# Side-chain swaps in a minibinder against a putative 8-oxo-dGTP diphosphatase

The surface that the binder covers is largely hydrophobic and rich in aromatic rings. It includes a loop bearing adjacent phenylalanines and a helix near the end of the chain that displays tryptophan, leucine, tyrosine and isoleucine. This surface belongs to a putative 8-oxo-dGTP diphosphatase from Bacilli, and the 79-residue minibinder meets it mainly through its first and fourth helices.

Target sequence: MKTSGAFVICQNDEDKILLVKRRDFPLWDLPGGRVERAEKIEQAAIRECFEETGFIIKINDLSGIYFNPELNDRQYIFSGGMIGGHSIDYGEETAAVRFFSPNHLPFFMIPHRKMQIKNLLTDSTTVIHQEIHDSWLVKYIKKH

Starting binder sequence: SAREALQAEYARSMIRFLRWAYRIVKDKEARRRIRQLLRLAKAQRFREMVEVAEKMMKMPSAEVRSIGGMIYENARQMV

Each mutant carries one swap in the binder and is compared with the baseline, the best design up to that point, which is initially the starting sequence. All structures are models, and the changes in binding estimated from them have not been tested by experiment.

## 1. Glutamate 63 to alanine

Swapping glutamate 63 to alanine, in the fourth helix, is predicted to weaken binding. Glu63 lies against the target's Trp136, whereas the mutant cannot be placed reliably on the target. The methylene groups of glutamate may give the indole ring a surface that alanine is too short to supply. Glu63 stays.

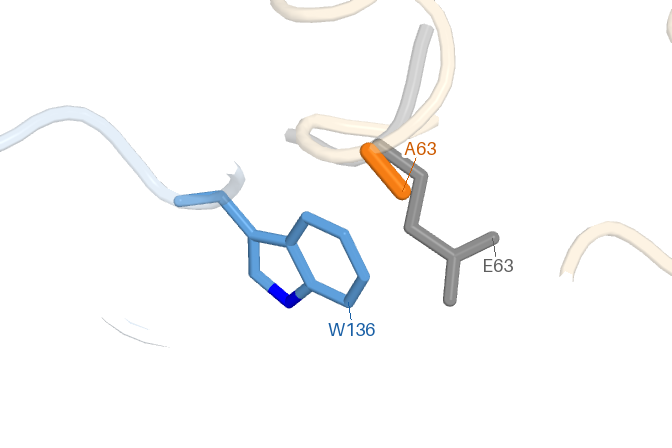
Glutamate 63 to alanine beside the target's Trp136, with the old side chain in gray, the new one in orange and the target in blue. Here and below, any dashes link polar atoms that lie close in one sampled model; some don't hold up in repeat predictions, and the text doesn't count them.

## 2. Leucine 6 to phenylalanine

The calculation disfavors leucine 6 to phenylalanine, in the first helix. Leu6 rests on the target's His104, and the mutant has no dependable bound model. Since both side chains are hydrophobic, the ring's size or rigidity is the likelier difficulty. The baseline is unchanged.

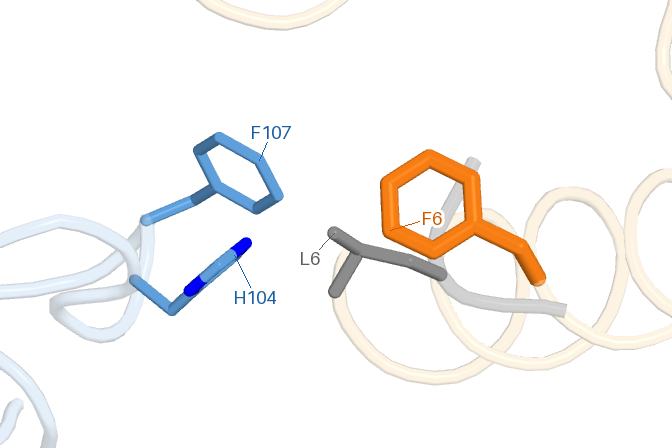
Leucine 6 to phenylalanine, with the target's His104 and Phe107.

## 3. Alanine 62 to valine

Changing alanine 62 to valine is expected to give a much weaker binder. Ala62 touches the target's Trp136 from the beginning of the fourth helix, and with valine the binding geometry becomes uncertain. Valine branches close to the backbone, so it may crowd the tryptophan or sit poorly in the helix. The swap is dropped.

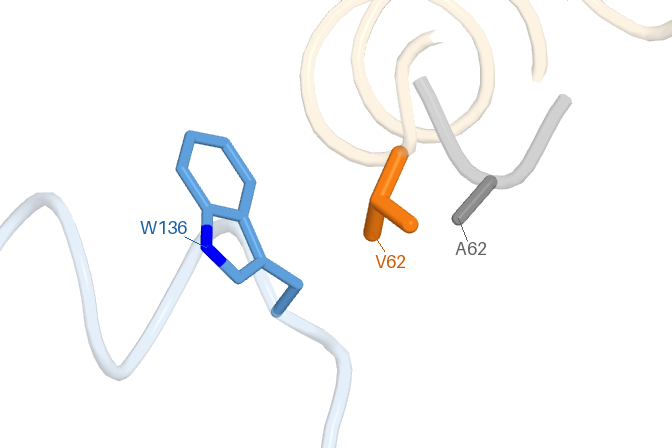
Alanine 62 to valine, next to the target's Trp136.

## 4. Serine 13 to glycine

With serine 13 changed to glycine, predicted binding weakens. Ser13 projects from the first helix toward the target's Phe107 and Phe108 and touches both, while the mutant yields no trustworthy arrangement. Glycine removes the side chain and makes a helix more flexible, and either effect could contribute. Serine is retained.

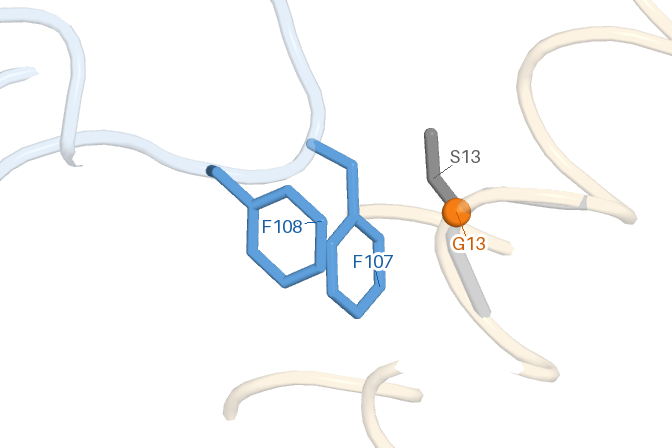
Serine 13 to glycine, overlaid on the baseline pose beside the target's Phe107 and Phe108.

## 5. Glutamate 63 to phenylalanine

Glutamate 63 to phenylalanine is strongly disfavored by the calculation. A ring could in principle replace the glutamate's contact with the target's Trp136, but no well-defined complex emerges. Taken with the alanine mutant, this suggests that Glu63 offers something beyond bulk, perhaps its charge or its readiness to form a helix. The starting design remains the baseline.

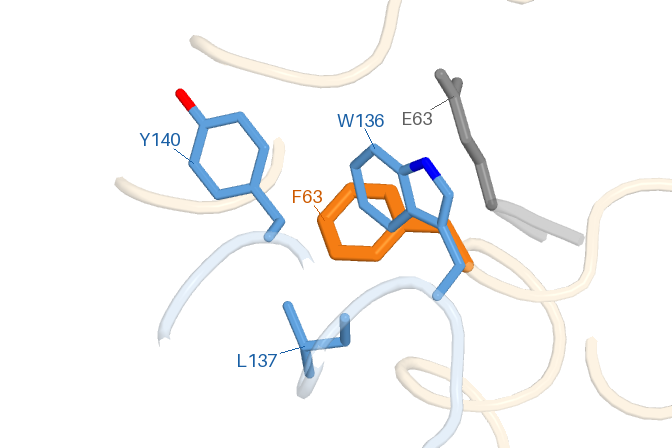
Glutamate 63 to phenylalanine, superposed on the baseline pose with the target's Trp136, Leu137 and Tyr140.

## 6. Alanine 62 to aspartate

Changing alanine 62 to aspartate is expected to give a stronger binder. Asp62 lies against the target's Trp136, as alanine does. Elsewhere, the binder's Ile67 comes into contact with the target's Leu137, and the binder's Arg76 is no longer close to the similarly charged Lys118 of the target.

The benefit may come from these indirect adjustments. Aspartate also suits the first turn of a helix, where its negative charge complements exposed backbone amides, an advantage that valine lacks. This mutant becomes the baseline, and Asp62 is carried forward.

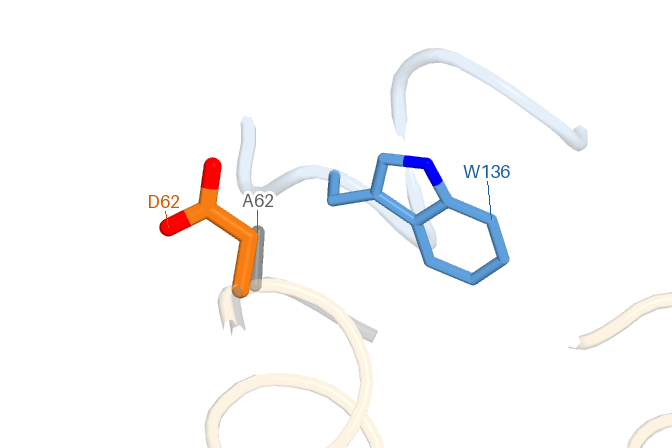
Alanine 62 to aspartate, next to the target's Trp136.

## 7. Glutamate 63 to valine

On the new baseline, glutamate 63 to valine is predicted to weaken binding greatly. Glutamate contacts the target's Trp136, but the mutant's placement is too doubtful for contacts to be assigned. Valine is uncharged and a poorer helix former, which may explain why it is no substitute. The swap is set aside.

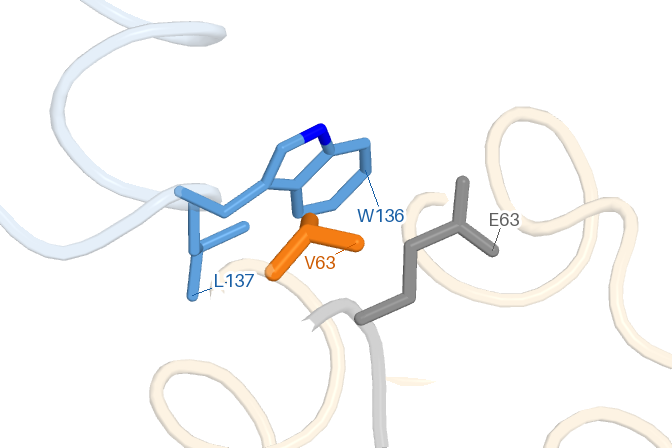
Glutamate 63 to valine, overlaid on the baseline pose with the target's Trp136 and Leu137.

## 8. Glutamate 63 to asparagine

The swap of glutamate 63 to asparagine is expected to produce a far weaker binder. No convincing bound model remains in which to follow the contact with the target's Trp136. Polarity alone appears insufficient here, as asparagine is polar but shorter, neutral and less suited to a helix. The baseline stands.

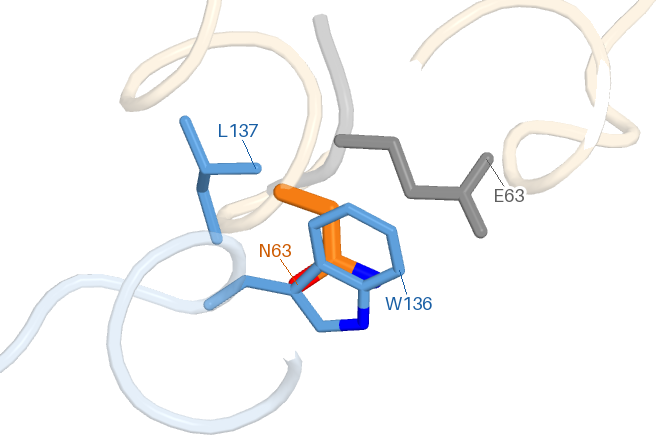
Glutamate 63 to asparagine, superposed on the baseline pose near the target's Trp136 and Leu137.

## 9. Tryptophan 20 to methionine

The calculation heavily disfavors tryptophan 20 to methionine. From the first helix, Trp20 spans the target's Leu137, Tyr140 and Ile141, whereas the mutant has no reliable position on the target. Methionine is hydrophobic, but its narrow, flexible chain probably cannot cover the area of an indole. Trp20 is kept.

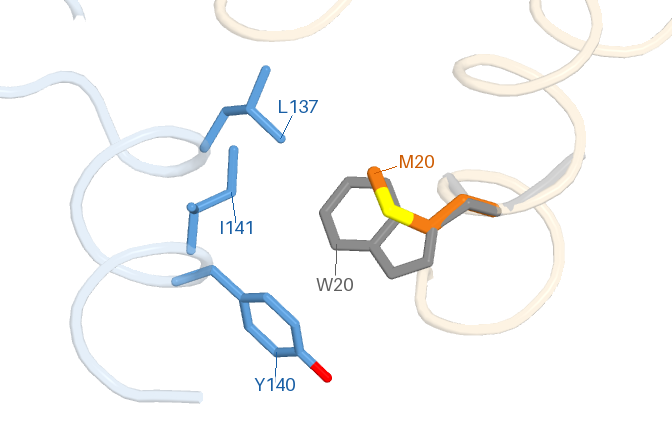
Tryptophan 20 to methionine, overlaid on the baseline pose with the target's Leu137, Tyr140 and Ile141.

## 10. Glutamate 63 to glycine

Swapping glutamate 63 to glycine sharply weakens predicted binding. The side chain that meets the target's Trp136 is gone, and the modeled complex is uncertain, so glutamate stays. Among these replacements, alanine is both the best helix former and the least damaging, although the baselines differ. The pattern suggests that Glu63 supports the helix as well as touching the target.

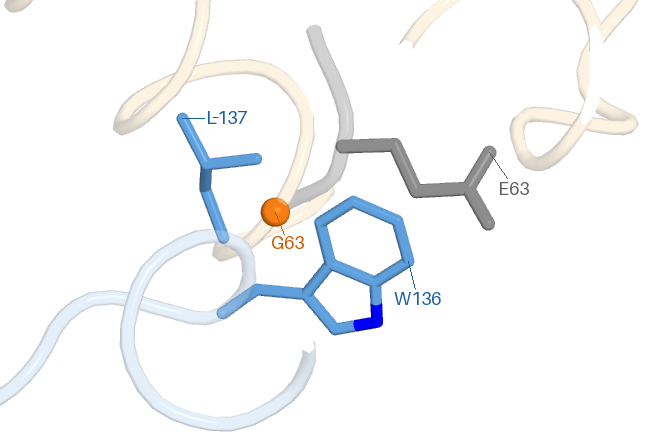
Glutamate 63 to glycine, placed on the baseline pose beside the target's Trp136 and Leu137.

## 11. Methionine 14 to alanine

Methionine 14 to alanine, in the first helix, is predicted to strengthen binding greatly. Met14 contacts the target's Phe107, whereas Ala14 meets Phe108. The binder's Tyr10 also reaches Phe108, and its Phe17 and Trp20 pick up Leu27 and Pro26, respectively, in another target loop. In exchange, the binder's Ser66 loses its hydrogen bond to the backbone of the target's Trp136, and both Ser66 and Ile67 lose their packing against the target's Leu137.

A plausible reading is that the smaller residue lets the first helix settle across more of the target, outweighing the losses along the fourth. Ala14 joins Asp62 in the baseline.

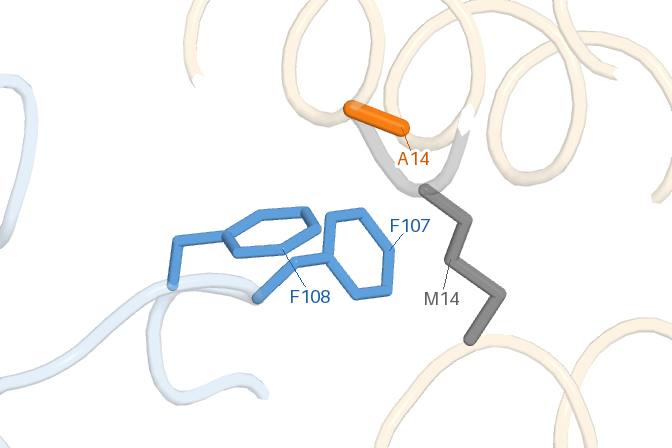
Methionine 14 to alanine, with the target's Phe107 and Phe108.

## 12. Tyrosine 10 to isoleucine

Changing tyrosine 10 to isoleucine is expected to give a much weaker binder. Tyr10, in the first helix, lies against the target's Phe107 and Phe108, but Ile10 reaches only Phe107. The binder's Asn74 and Met78 also lose contact with Phe107. A short, branched chain seems unable to replace a flat ring in holding this loop against both helices. The swap is not kept.

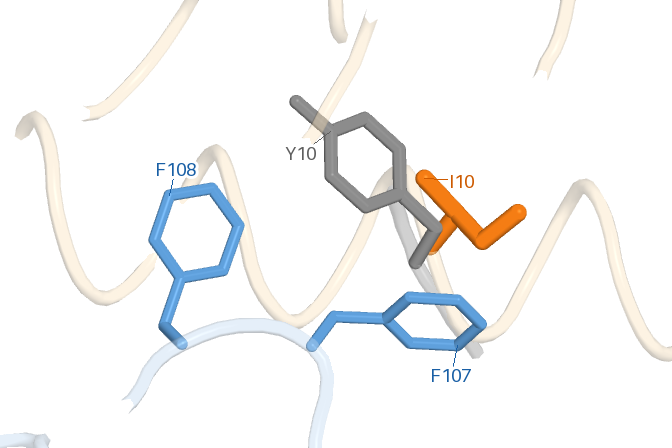
Tyrosine 10 to isoleucine, beside the target's Phe107 and Phe108.

## 13. Tyrosine 10 to phenylalanine

Tyrosine 10 to phenylalanine is favored by the calculation. Phe10 preserves the contacts with the target's Phe107 and Phe108. Meanwhile, the binder's Asn74 leaves Phe107 and gives up its hydrogen bond to the target's Lys114, instead resting against Phe108 and hydrogen bonding to its backbone.

Read alongside the isoleucine mutant, this suggests that the ring is the useful part of tyrosine, and that removing the hydroxyl may let neighboring groups fit more closely. Phe10 is carried forward with Ala14 and Asp62.

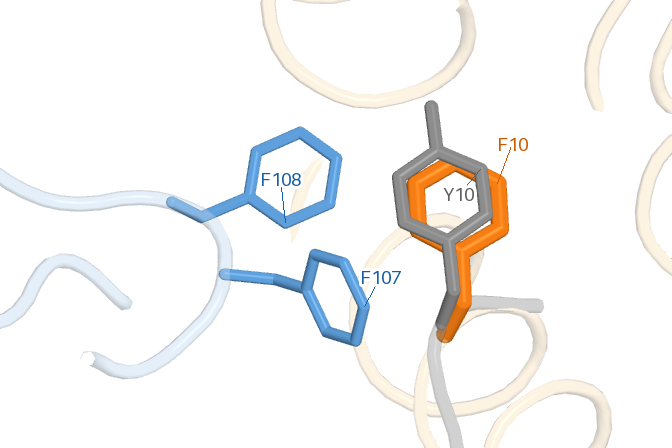
Tyrosine 10 to phenylalanine, beside the target's Phe107 and Phe108.

## 14. Isoleucine 67 to valine

Isoleucine 67 to valine leaves predicted binding essentially unchanged. In this baseline, Ile67 of the fourth helix only grazes the target's Trp136, and Val67 makes no persistent contact with the target. There is apparently little to lose by trimming so peripheral a side chain. The baseline keeps isoleucine.

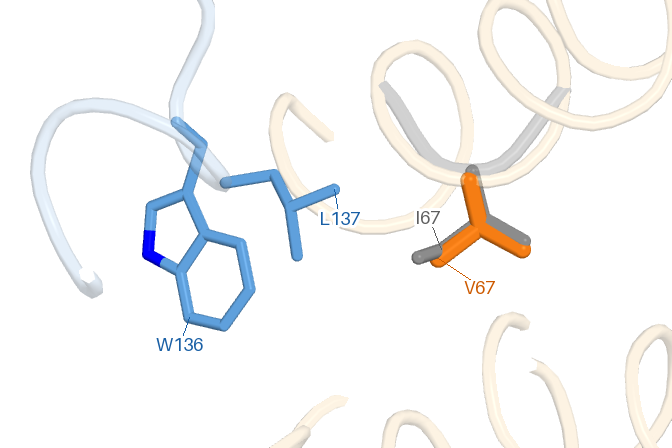
Isoleucine 67 to valine, with the target's Trp136 and Leu137.

## 15. Asparagine 74 to glutamine

Swapping asparagine 74 to glutamine, in the fourth helix, is predicted to weaken binding. Gln74 touches the target's Phe107 as well as Phe108 and hydrogen bonds to Lys114, but lacks asparagine's bond to the Phe108 backbone. The binder's Ser13 gains contact with Phe107, while its Met70 loses Phe108. The longer amide may overshoot the backbone site, and the added contacts do not appear to compensate. Asn74 stays.

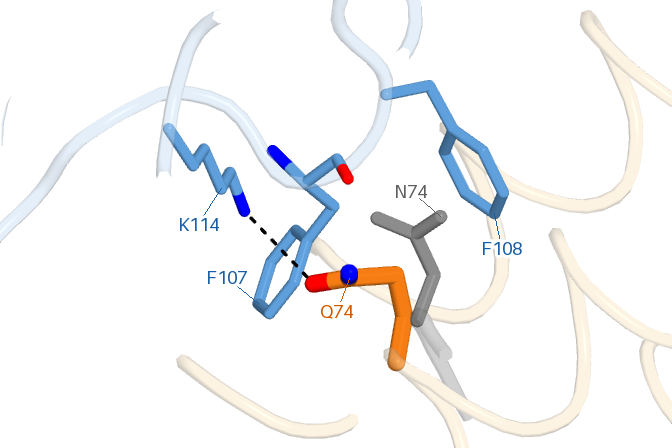
Asparagine 74 to glutamine, with the target's Phe107, Phe108 and Lys114.

## 16. Tryptophan 20 to leucine

Tryptophan 20 to leucine is strongly disfavored by the calculation. Trp20 now hydrogen bonds to the backbone of the target's Asp24 and lies between Phe25 and Pro26 in that loop and Leu137, Tyr140 and Ile141 in the target's helix. Leu20 keeps only Phe25 and Pro26, although the binder's Ile24 gains a contact with Phe25. As with methionine, hydrophobicity without the breadth and ring NH of an indole seems inadequate. Tryptophan is retained.

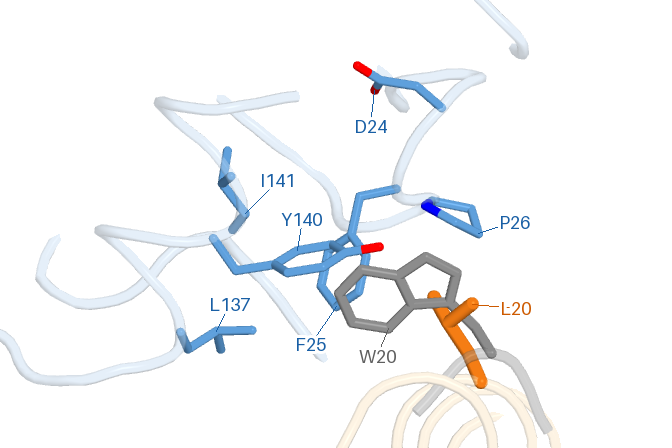
Tryptophan 20 to leucine, among the target's Asp24, Phe25, Pro26, Leu137, Tyr140 and Ile141.

## The resulting design and the preferences of the target

The best design in the series combines tyrosine 10 to phenylalanine, methionine 14 to alanine and alanine 62 to aspartate, and is expected to be a far stronger binder than the starting design.

Final binder sequence: SAREALQAEFARSAIRFLRWAYRIVKDKEARRRIRQLLRLAKAQRFREMVEVAEKMMKMPSDEVRSIGGMIYENARQMV

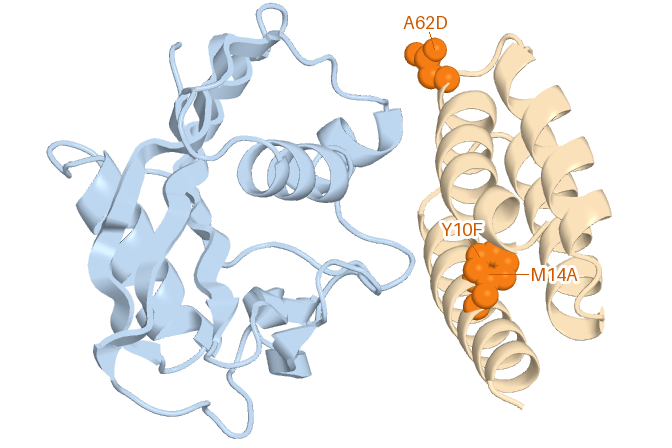
The whole final complex, with the target in pale blue, the binder in pale orange and the side chains that differ from the start as orange spheres.

The final interface is modeled with confidence. At the target's Phe107 and Phe108, the predictions favor an aromatic ring at binder position 10, preferably phenylalanine, with small residues beside it: alanine over methionine at 14, and serine over glycine at 13. They also prefer leucine to phenylalanine at 6, and asparagine, which bonds to the target's backbone, to glutamine at 74. Binder position 20 calls for tryptophan, which bridges the target's Asp24 to Pro26 loop and its terminal helix. The binder's Phe17 and Met70 also span the hydrophobic patches, although no swap tests them.

Beside the target's Trp136, the predictions favor an acidic start to the binder's fourth helix, with aspartate at 62 and glutamate at 63, while position 67 accepts either isoleucine or valine. They argue against replacing the rings at 10 and 20 with aliphatic chains, placing valine at 62, or exchanging Glu63 for any of the neutral residues tried, however hydrophobic the facing surface appears.